Q: A proline in a long loop of the universal stress protein UspA, from Actinomycetota, sits cupped between two helices of a 69-residue minibinder.

The target sequence is: MGAIAVGVDGSDRSVPALEWAAKEAAAHGHVLRVYTAWSIPVTALSPGGMPAPYPIDELESDGRAAQDAVIAKAEMPADLVIEHHVVEGGPRAVLLDAAKTADLLVIGSRGHGGFAGLLLGSVGNQITGHTNCPVVVVPTAHH

The starting binder is: HPPPSPEEIFKMRYGVKAWEYANSPRGYLKILEILRRQLQADLEVAFPQDRAIIEENIREAEKAIAELQ

Predicted structure:
């Protein structure tokens, strides 16, 4: 059984990418691996003082709840095998790691296109240069 | 009425016990250990021009961890 990895950030903007990945996984008899990342910002390093407190023990459960909410909003094939992955790390690092063991990586669009879309370009370049796993970028709906 | 402070928002969402832990030396150490691990993973996939700042942030995190131990 192969695997399709999809990145989900907990917002409704993730629904189109999730639905596309789910349909593709069902069509190929693959498992769908749903990834959500949580991280601590670098600004937590304070040269002159203590960082702001973070709810570390609660961040993973918050991430799972956000992931479950996006899955609940998505139209999912009935017999799909879904793996839930809530992982500590930056989105790029988490998705690159996921791509190491997947047949396909699916991500949503977050950039403006062209040069101004640095986030999308950076992730795409990193994945393309380091793995044989194809990457699909699913545009967010415009309303 | 005035907006709630970051502390009040934290306590409202996660509770007073979570706040007390997160605002303690052990909670702070856990924050720094997670951040150090995040930075190391970022370094593995970083563009060459970003490596120096990420390495500096790792050193800062390591110094902060050492001060708490």
């Amino acid at each position: 059984m192969g695997a399709i990895a999809v990145g989900v950030d907990g917002s409704d903007r993730s629904v189109p990418a999730l639905e596309w990945a789910a349909k593709e996984a069902a069509a190929h008899g693959h498992v769908l691996r749903v990834y959500t990342a949580w991280s601590i910002p670098v600004t937590a390093l304070s040269p002159g003082g203590m960082p702001a407190p973070y709810p570390i023990d609660e961040l993973e459960s918050d991430g799972r709840a956000a992931q479950d909410a996006v899955i609940a909003k998505a139209e999912m094939p009935a017999d799909l095998v879904i793996e839930h992955h809530v992982v500590e790390g930056g989105p790029r690092a988490v998705l690159l790691d996921a791509a190491k063991t997947a047949d396909l990586l699916v991500i949503g669009s977050r950039g403006h296109g062209g040069f101004a879309g640095l986030l999308l370009g950076s992730v795409g370049n990193q994945i393309t240069g380091h793995t044989n796993c194809p990457v699909v970028v699913v545009p967010t709906a415009h309303h | 009425h005035p907006p709630p402070s970051p502390e009040e928002i934290f306590k409202m969402r996660y509770g007073v016990k979570a706040w007390e832990y997160a605002n303690s030396p052990r909670g702070y150490l856990k924050i720094l250990e997670i951040l150090r691990r995040q930075l190391q993973a970022d370094l593995e996939v970083a563009f060459p021009q970003d490596r120096a700042i990420i390495e500096e942030n790792i050193r800062e995190a390591e110094k902060a961890i050492a001060e708490l131990q």

How do they fit together?

A: That proline, target P53, meets binder W19, A22 and N23 on helix 2 and I31 on helix 3. Binder helix 1 covers the stretch just beyond it, while helix 3 runs past target I40 and E88 to R92. All structures and binding effects here are computed predictions, not measurements. Mutations are in the binder, and each variant is compared with the baseline, the best design so far.

Q: What does R13L+A61G do?

A: It is predicted to be severely damaging, and no reliable pose emerges. Leucine cannot keep the salt bridge from helix 1 to target D62. Glycine removes the methyl group resting on target L45 and may also loosen helix 4.

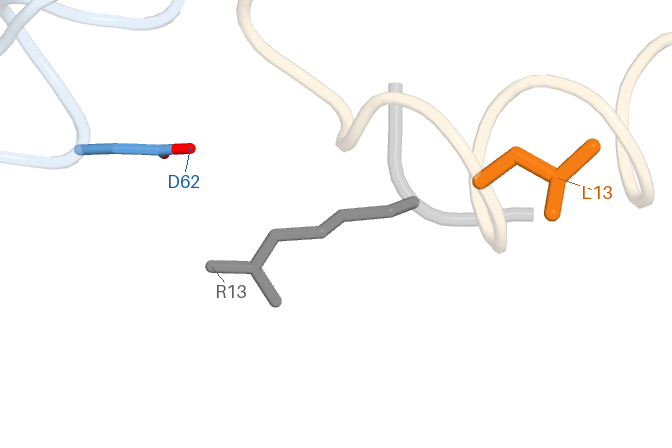
R13L is overlaid on the earlier pose near target D62, with the old side chain gray, the new one orange and target residues blue. Each close-up shows one of several predicted models, with close polar atoms joined by dashes; the discussion ignores those that don't recur across predictions.

Q: How about A22L+N57Q?

A: This pair is predicted to be highly damaging, leaving the binder's placement uncertain. Binder A22 lies against target P53, where leucine may be too bulky. However, N57 on helix 4, which grazes target V42 and L45, changes too.

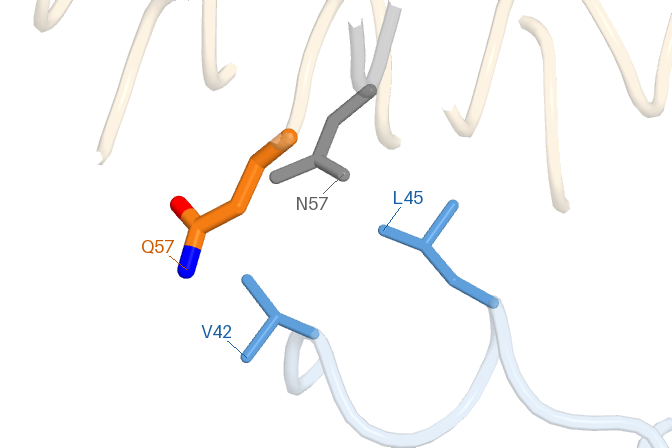
N57Q is shown beside target V42 and L45.

Q: And W19M+Y28E?

A: The prediction is strongly damaging, with no dependable complex. In the baseline, binder W19 covers target P53, and Y28 on helix 3 covers target M50 and P51. Aromatic rings often pair well with proline, so exchanging them for a flexible chain and a charge plausibly undermines this nonpolar patch.

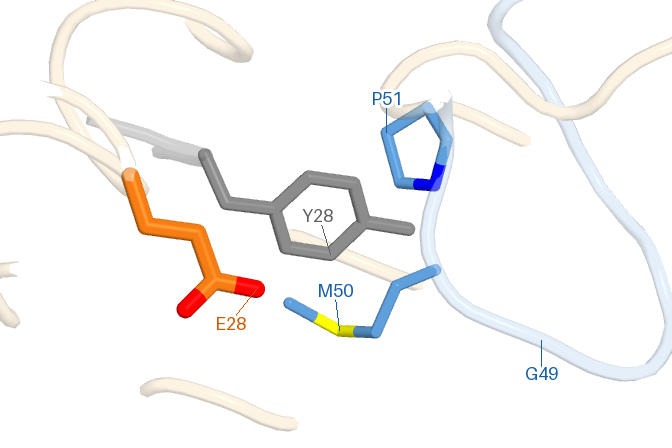
Y28E is overlaid on the earlier pose near target G49, M50 and P51.

Q: What happens with A22K+F47L?

A: It is expected to be very damaging, and its docking is unresolved. Lysine puts a long, charged chain where alanine meets target P53, a likely mismatch. Binder F47, in the loop after helix 3, only brushes target S122 and Q126, but its share cannot be separated.

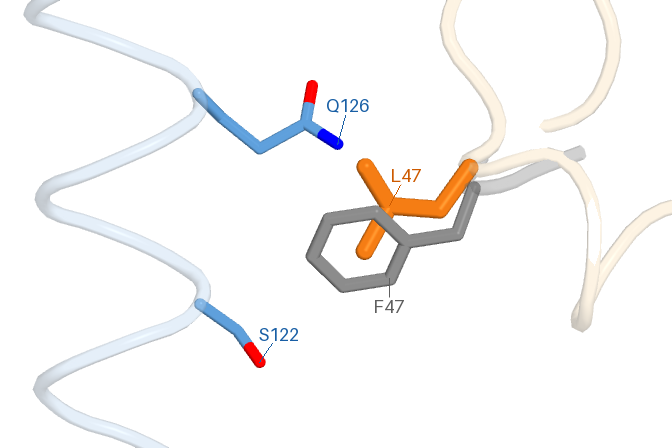
F47L is overlaid on the earlier pose near target S122 and Q126.

Q: Where does K30Y+R37H land?

A: It is predicted to be severely damaging. Helix 3 gives up the positive charges that pair K30 with target D57 and R37 with target E88, as histidine is mostly neutral. That may explain the result, though there is no trustworthy pose to check.

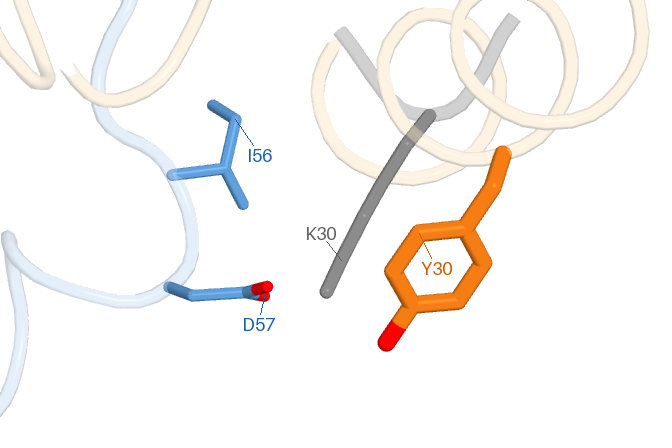
K30Y is overlaid on the earlier pose near target I56 and D57.

Q: What about Y14R+A41M?

A: Damaging is the prediction, though less drastically, and the pose is uncertain. Y14 on helix 1 lies along target P55 and E58 and hydrogen-bonds to target D62, a combination arginine may not reproduce. Methionine adds bulk on helix 3 where alanine just reaches target A93.

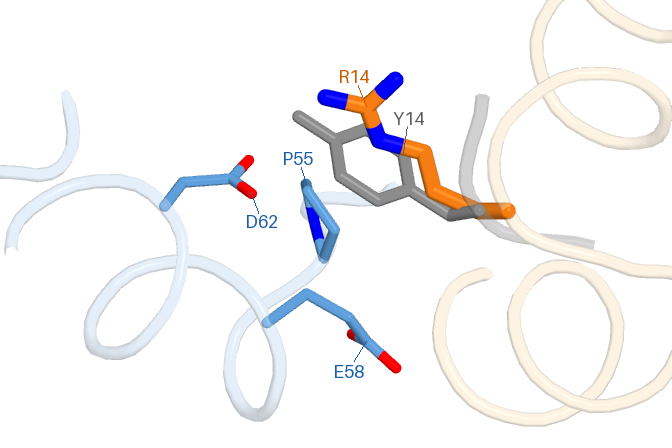
Y14R is overlaid on the earlier pose near target P55, E58 and D62.

Q: How does L32N+F47Y+N57D fare?

A: It is predicted to be highly damaging, without a convincing bound arrangement. All three original residues touch lightly: L32 at target L45, F47 at target S122 and Q126, and N57 at target V42 and L45. Such contacts explain little, though added polarity near target L45 could be costly.

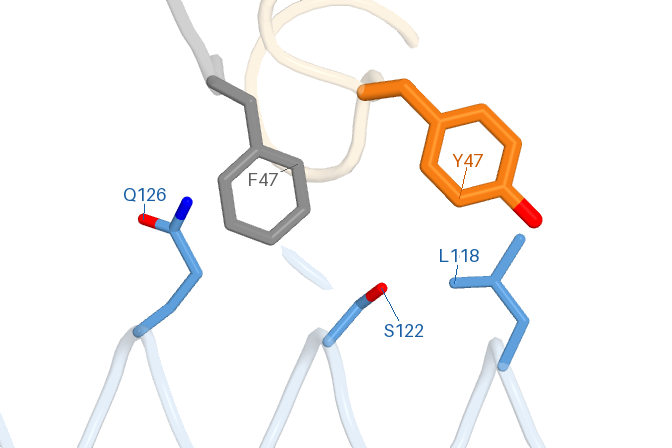
F47Y is overlaid on the earlier pose near target L118, S122 and Q126.

Q: And K30H+A46S?

A: This is modelled as very damaging, so the starting design remains the baseline. Binder K30 leans on target I56 and pairs with target D57, while loop residue A46 skims target Q126. The variant cannot be placed reliably, and the cause is unclear.

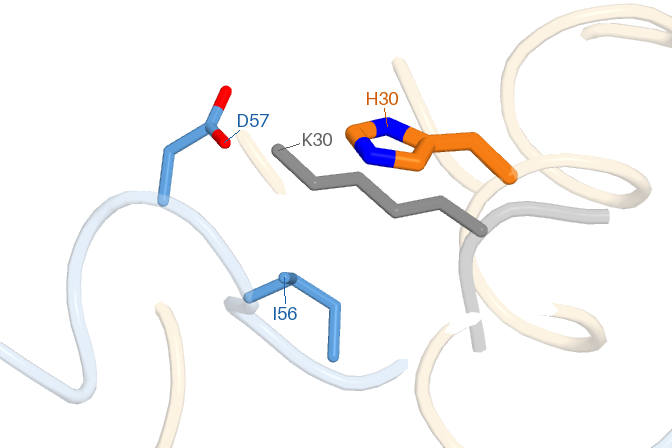
K30H is overlaid on the earlier pose near target I56 and D57.

Q: What comes of V45I+D50E?

A: It is predicted to be advantageous and becomes the baseline. At the end of helix 3, isoleucine keeps valine's packing against target R92, A93 and L96, although a backbone hydrogen bond to target Q126 is absent in this model. On helix 4, D50 has no consistent partner, whereas E50 forms a salt bridge with target R92, probably thanks to its extra reach. Either mutation could contribute.

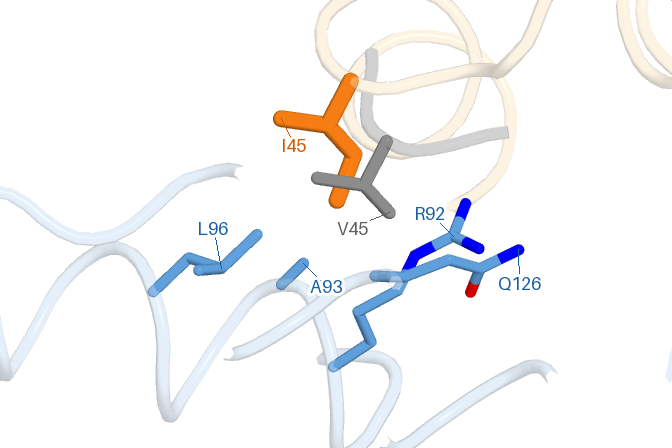
V45I is shown with target R92, A93, L96 and Q126.

Q: What does F10Q+R13L do?

A: The pair is predicted to be severely damaging, with no settled pose. Helix 1 loses both the ring lying on target Y54 and P55 and the charge that pairs with target D62. Both variants containing R13L fare badly, but neither isolates it.

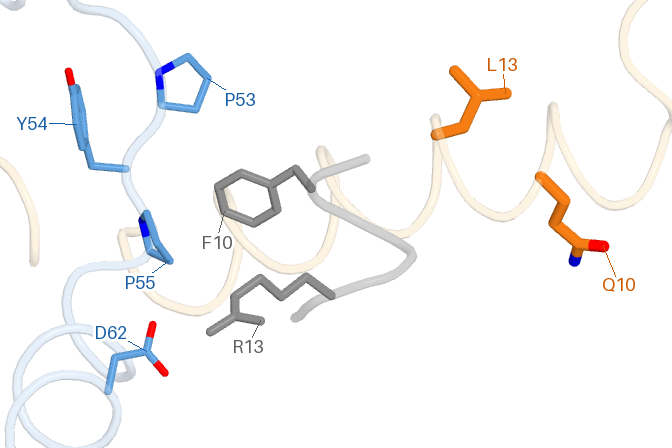
F10Q+R13L is overlaid on the earlier pose near target P53, Y54, P55 and D62.

Q: How about Q40R+F47W?

A: It is predicted to be tolerated, and the baseline stays. Position 40 on helix 3 has no lasting target contact with either side chain. Tryptophan adds target N125 to phenylalanine's contact with target Q126, and binder N57 replaces L35 against target V42, all without clear benefit.

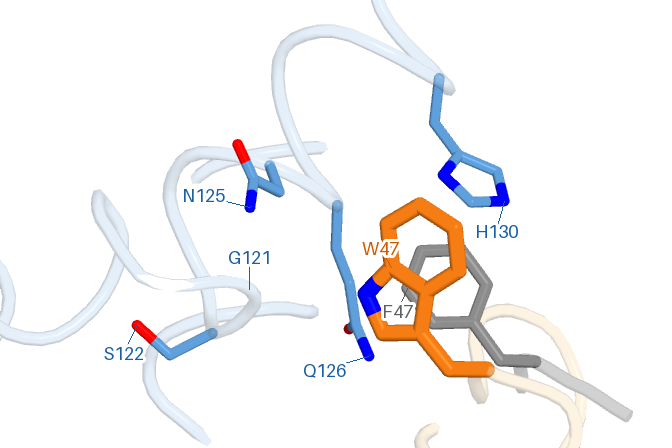
F47W is shown with target G121, S122, N125, Q126 and H130.

Q: And Y28S+K30E?

A: This is predicted to be strongly advantageous, and both mutations carry forward. Serine still touches target M50 and P51 but gives up tyrosine's contact with target P53. Glutamate rests on target I56 as lysine does, despite a like charge nearby at target D57. Binder N57 again replaces L35 against target V42.

These contacts do not readily explain the gain. A smaller residue at 28 may let the target loop settle better, and K30 shows no salt bridge in the preceding baseline, so it may have little to lose.

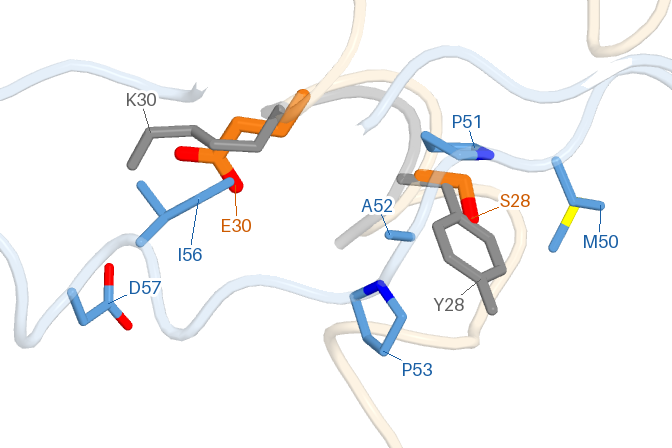
Y28S+K30E is shown with target M50, P51, P53, I56 and D57.

Q: What happens with D42E+F47W?

A: The prediction is neutral, so neither is kept. On helix 3, D42 hardly reaches target G90 and A93, while E42 makes a salt bridge with target R92. The ring at 47 shifts from target S122 and Q126 to G121. The effects may be small or may cancel.

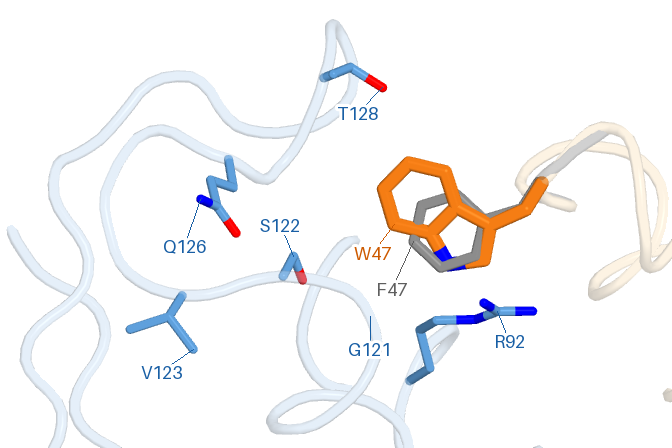
F47W is shown with target R92, G121, S122 and Q126.

Q: Where does I34V+F47W land?

A: It is expected to be tolerated, leaving the baseline in place. The shorter valine on helix 3 holds target I40 and E88 but loses target I56. Tryptophan retains target Q126 and loses S122. Neither lost contact appears essential.

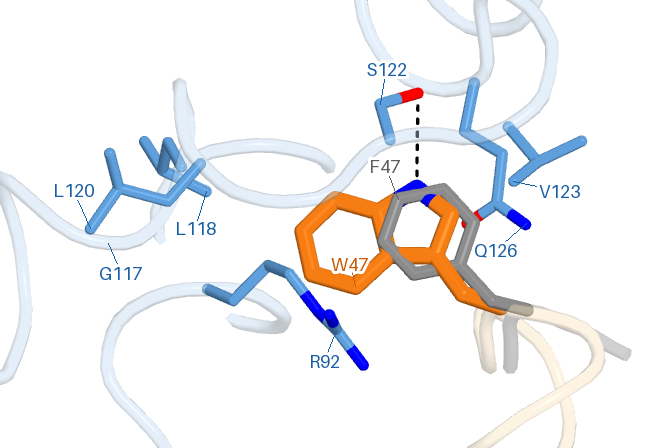
F47W is shown with target R92, L118, S122 and Q126.

Q: And I34V+Q40R?

A: This too is predicted to be tolerated, with no gain to carry forward. Valine now keeps only target I40, losing I56 and E88, and binder R40 finds no regular partner. Position 34 seems to accept a slightly smaller branched side chain.

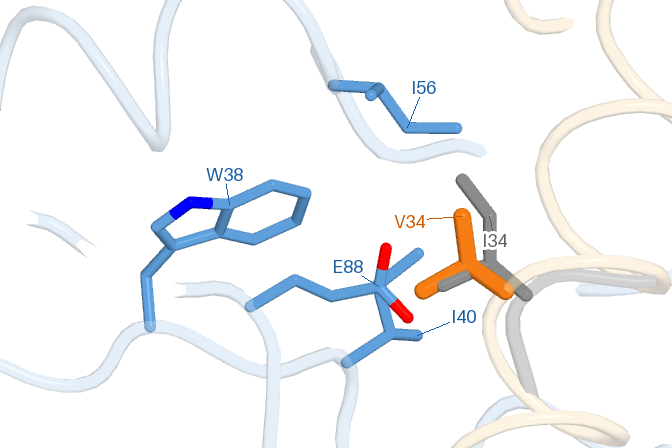
I34V is shown with target W38, I40, I56 and E88.

Q: What about L35R+F47M?

A: It is predicted to be highly damaging, and no credible pose results. L35 on helix 3 nestles against target I40 and L45, hydrophobic neighbors that would probably accommodate a charge poorly. Methionine also removes the ring beside target S122 and Q126, so arginine may not be solely responsible.

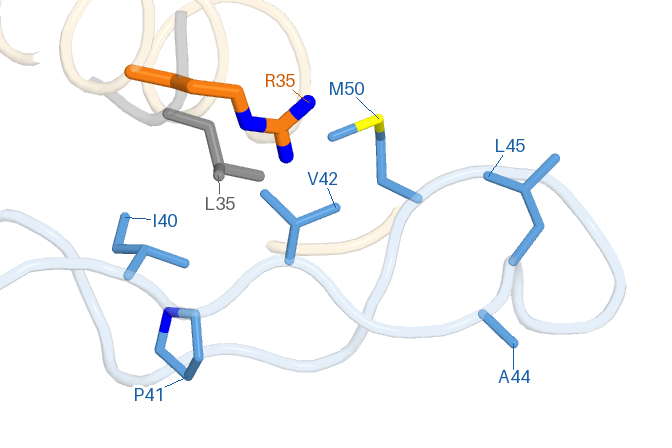
L35R is overlaid on the earlier pose near target I40, V42 and L45.

Q: How does S28Y+I45V fare?

A: Restoring these starting residues is predicted to be strongly damaging. Position 28 still meets target M50 and P51, and position 45 still meets target R92, A93 and L96. However, the backbone hydrogen bond from 45 to target Q126, present in the current baseline, disappears. Binder Y14 loses packing with target D62, binder I31 loses target P51, and binder L35 moves from target I40 to V42. Side-chain size at one or both sites may govern how the whole binder sits.

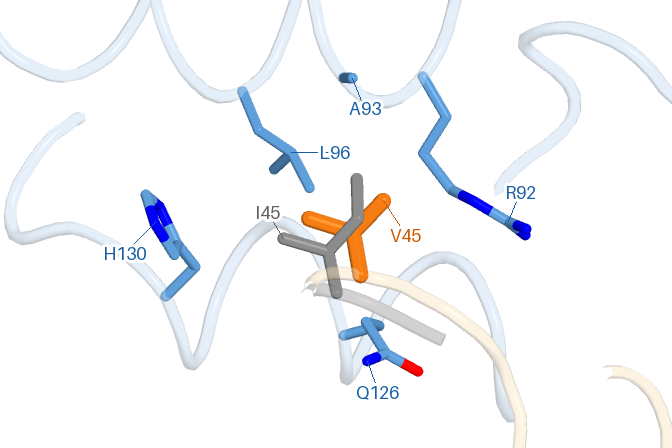
I45V is shown with target R92, A93, L96, Q126 and H130.

Q: What comes of F10Y+E50D?

A: It is modelled as damaging. Tyrosine preserves phenylalanine's contacts with target P53, Y54 and P55, but aspartate loses the salt bridge to target R92. That suggests glutamate's length matters, although the added hydroxyl could contribute, and binder Y14 also loses its packing against target D62.

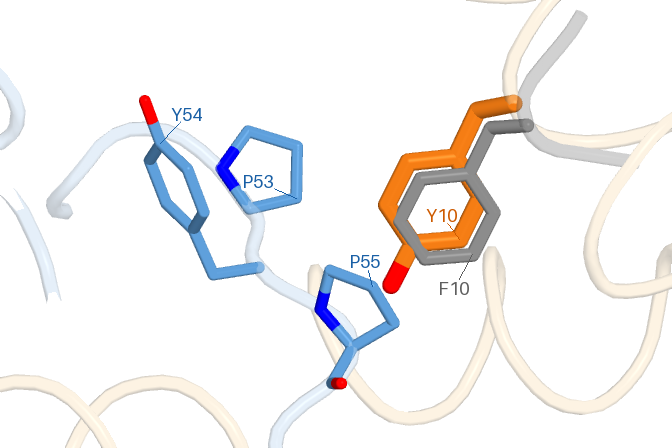
F10Y is shown with target P53, Y54 and P55.

Q: And Q38M+Q40R+D42E?

A: The combination is predicted to be advantageous and becomes the baseline. On helix 3, methionine stays against target S39 but gives up glutamine's hydrogen bond to the backbone of target I40. Binder E42 gains a salt bridge to target R92, while R40 remains unengaged. Binder Y21 picks up target I56 as I34 lets it go. Q40R and D42E each appear in neutral variants, which hints at Q38M or a joint effect without isolating either.

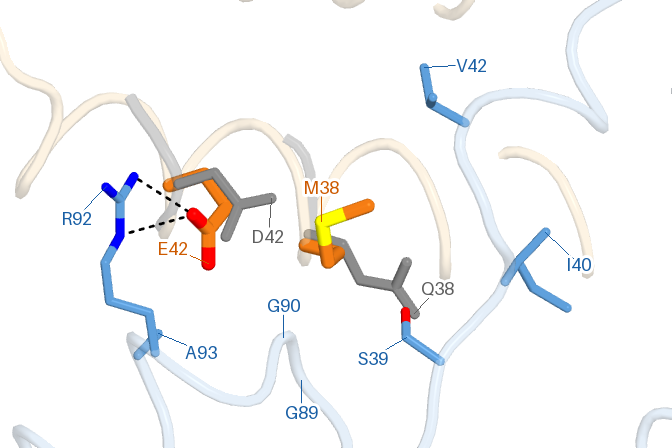
Q38M+D42E is shown with target S39, I40, G90, R92 and A93.

Q: Which design is best overall?

A: That one, which carries Y28S+K30E+Q38M+Q40R+D42E+V45I+D50E. It is predicted to be far better than the start, with a confidently modelled interface.

Its sequence is: HPPPSPEEIFKMRYGVKAWEYANSPRGSLEILEILRRMLRAELEIAFPQERAIIEENIREAEKAIAELQ

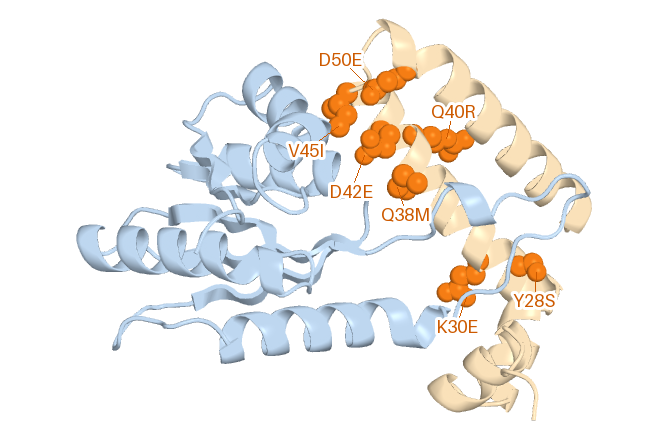
The whole final complex shows the target in pale blue and the binder in pale orange, with side chains that differ from the start as orange spheres.

Q: What does this target want from a binder?

A: The predictions favor a largely nonpolar cradle for the target loop from P51 to P55: aromatic rings at binder 10, 14 and 19, a small residue at 22, and isoleucine at 31. Serine at 28 with glutamate at 30 is preferred to the starting pair. Along helix 3, they favor isoleucine or valine at 34 and leucine at 35 against target I40, methionine at 38 beside target S39, and arginine at 37 opposite target E88. Around target R92, they favor isoleucine at 45 flanked by glutamates at 42 and 50, which form salt bridges where aspartates do not. Binder 40 accepts glutamine or arginine, and 47 accepts phenylalanine or tryptophan.

Because the mutations come in groups, advice on any single position is an inference. With that limit, the predictions argue against stripping the rings from binder 10, 14 or 19, enlarging 22, putting a charge at 35, replacing R13 with leucine, or restoring tyrosine at 28 together with valine at 45.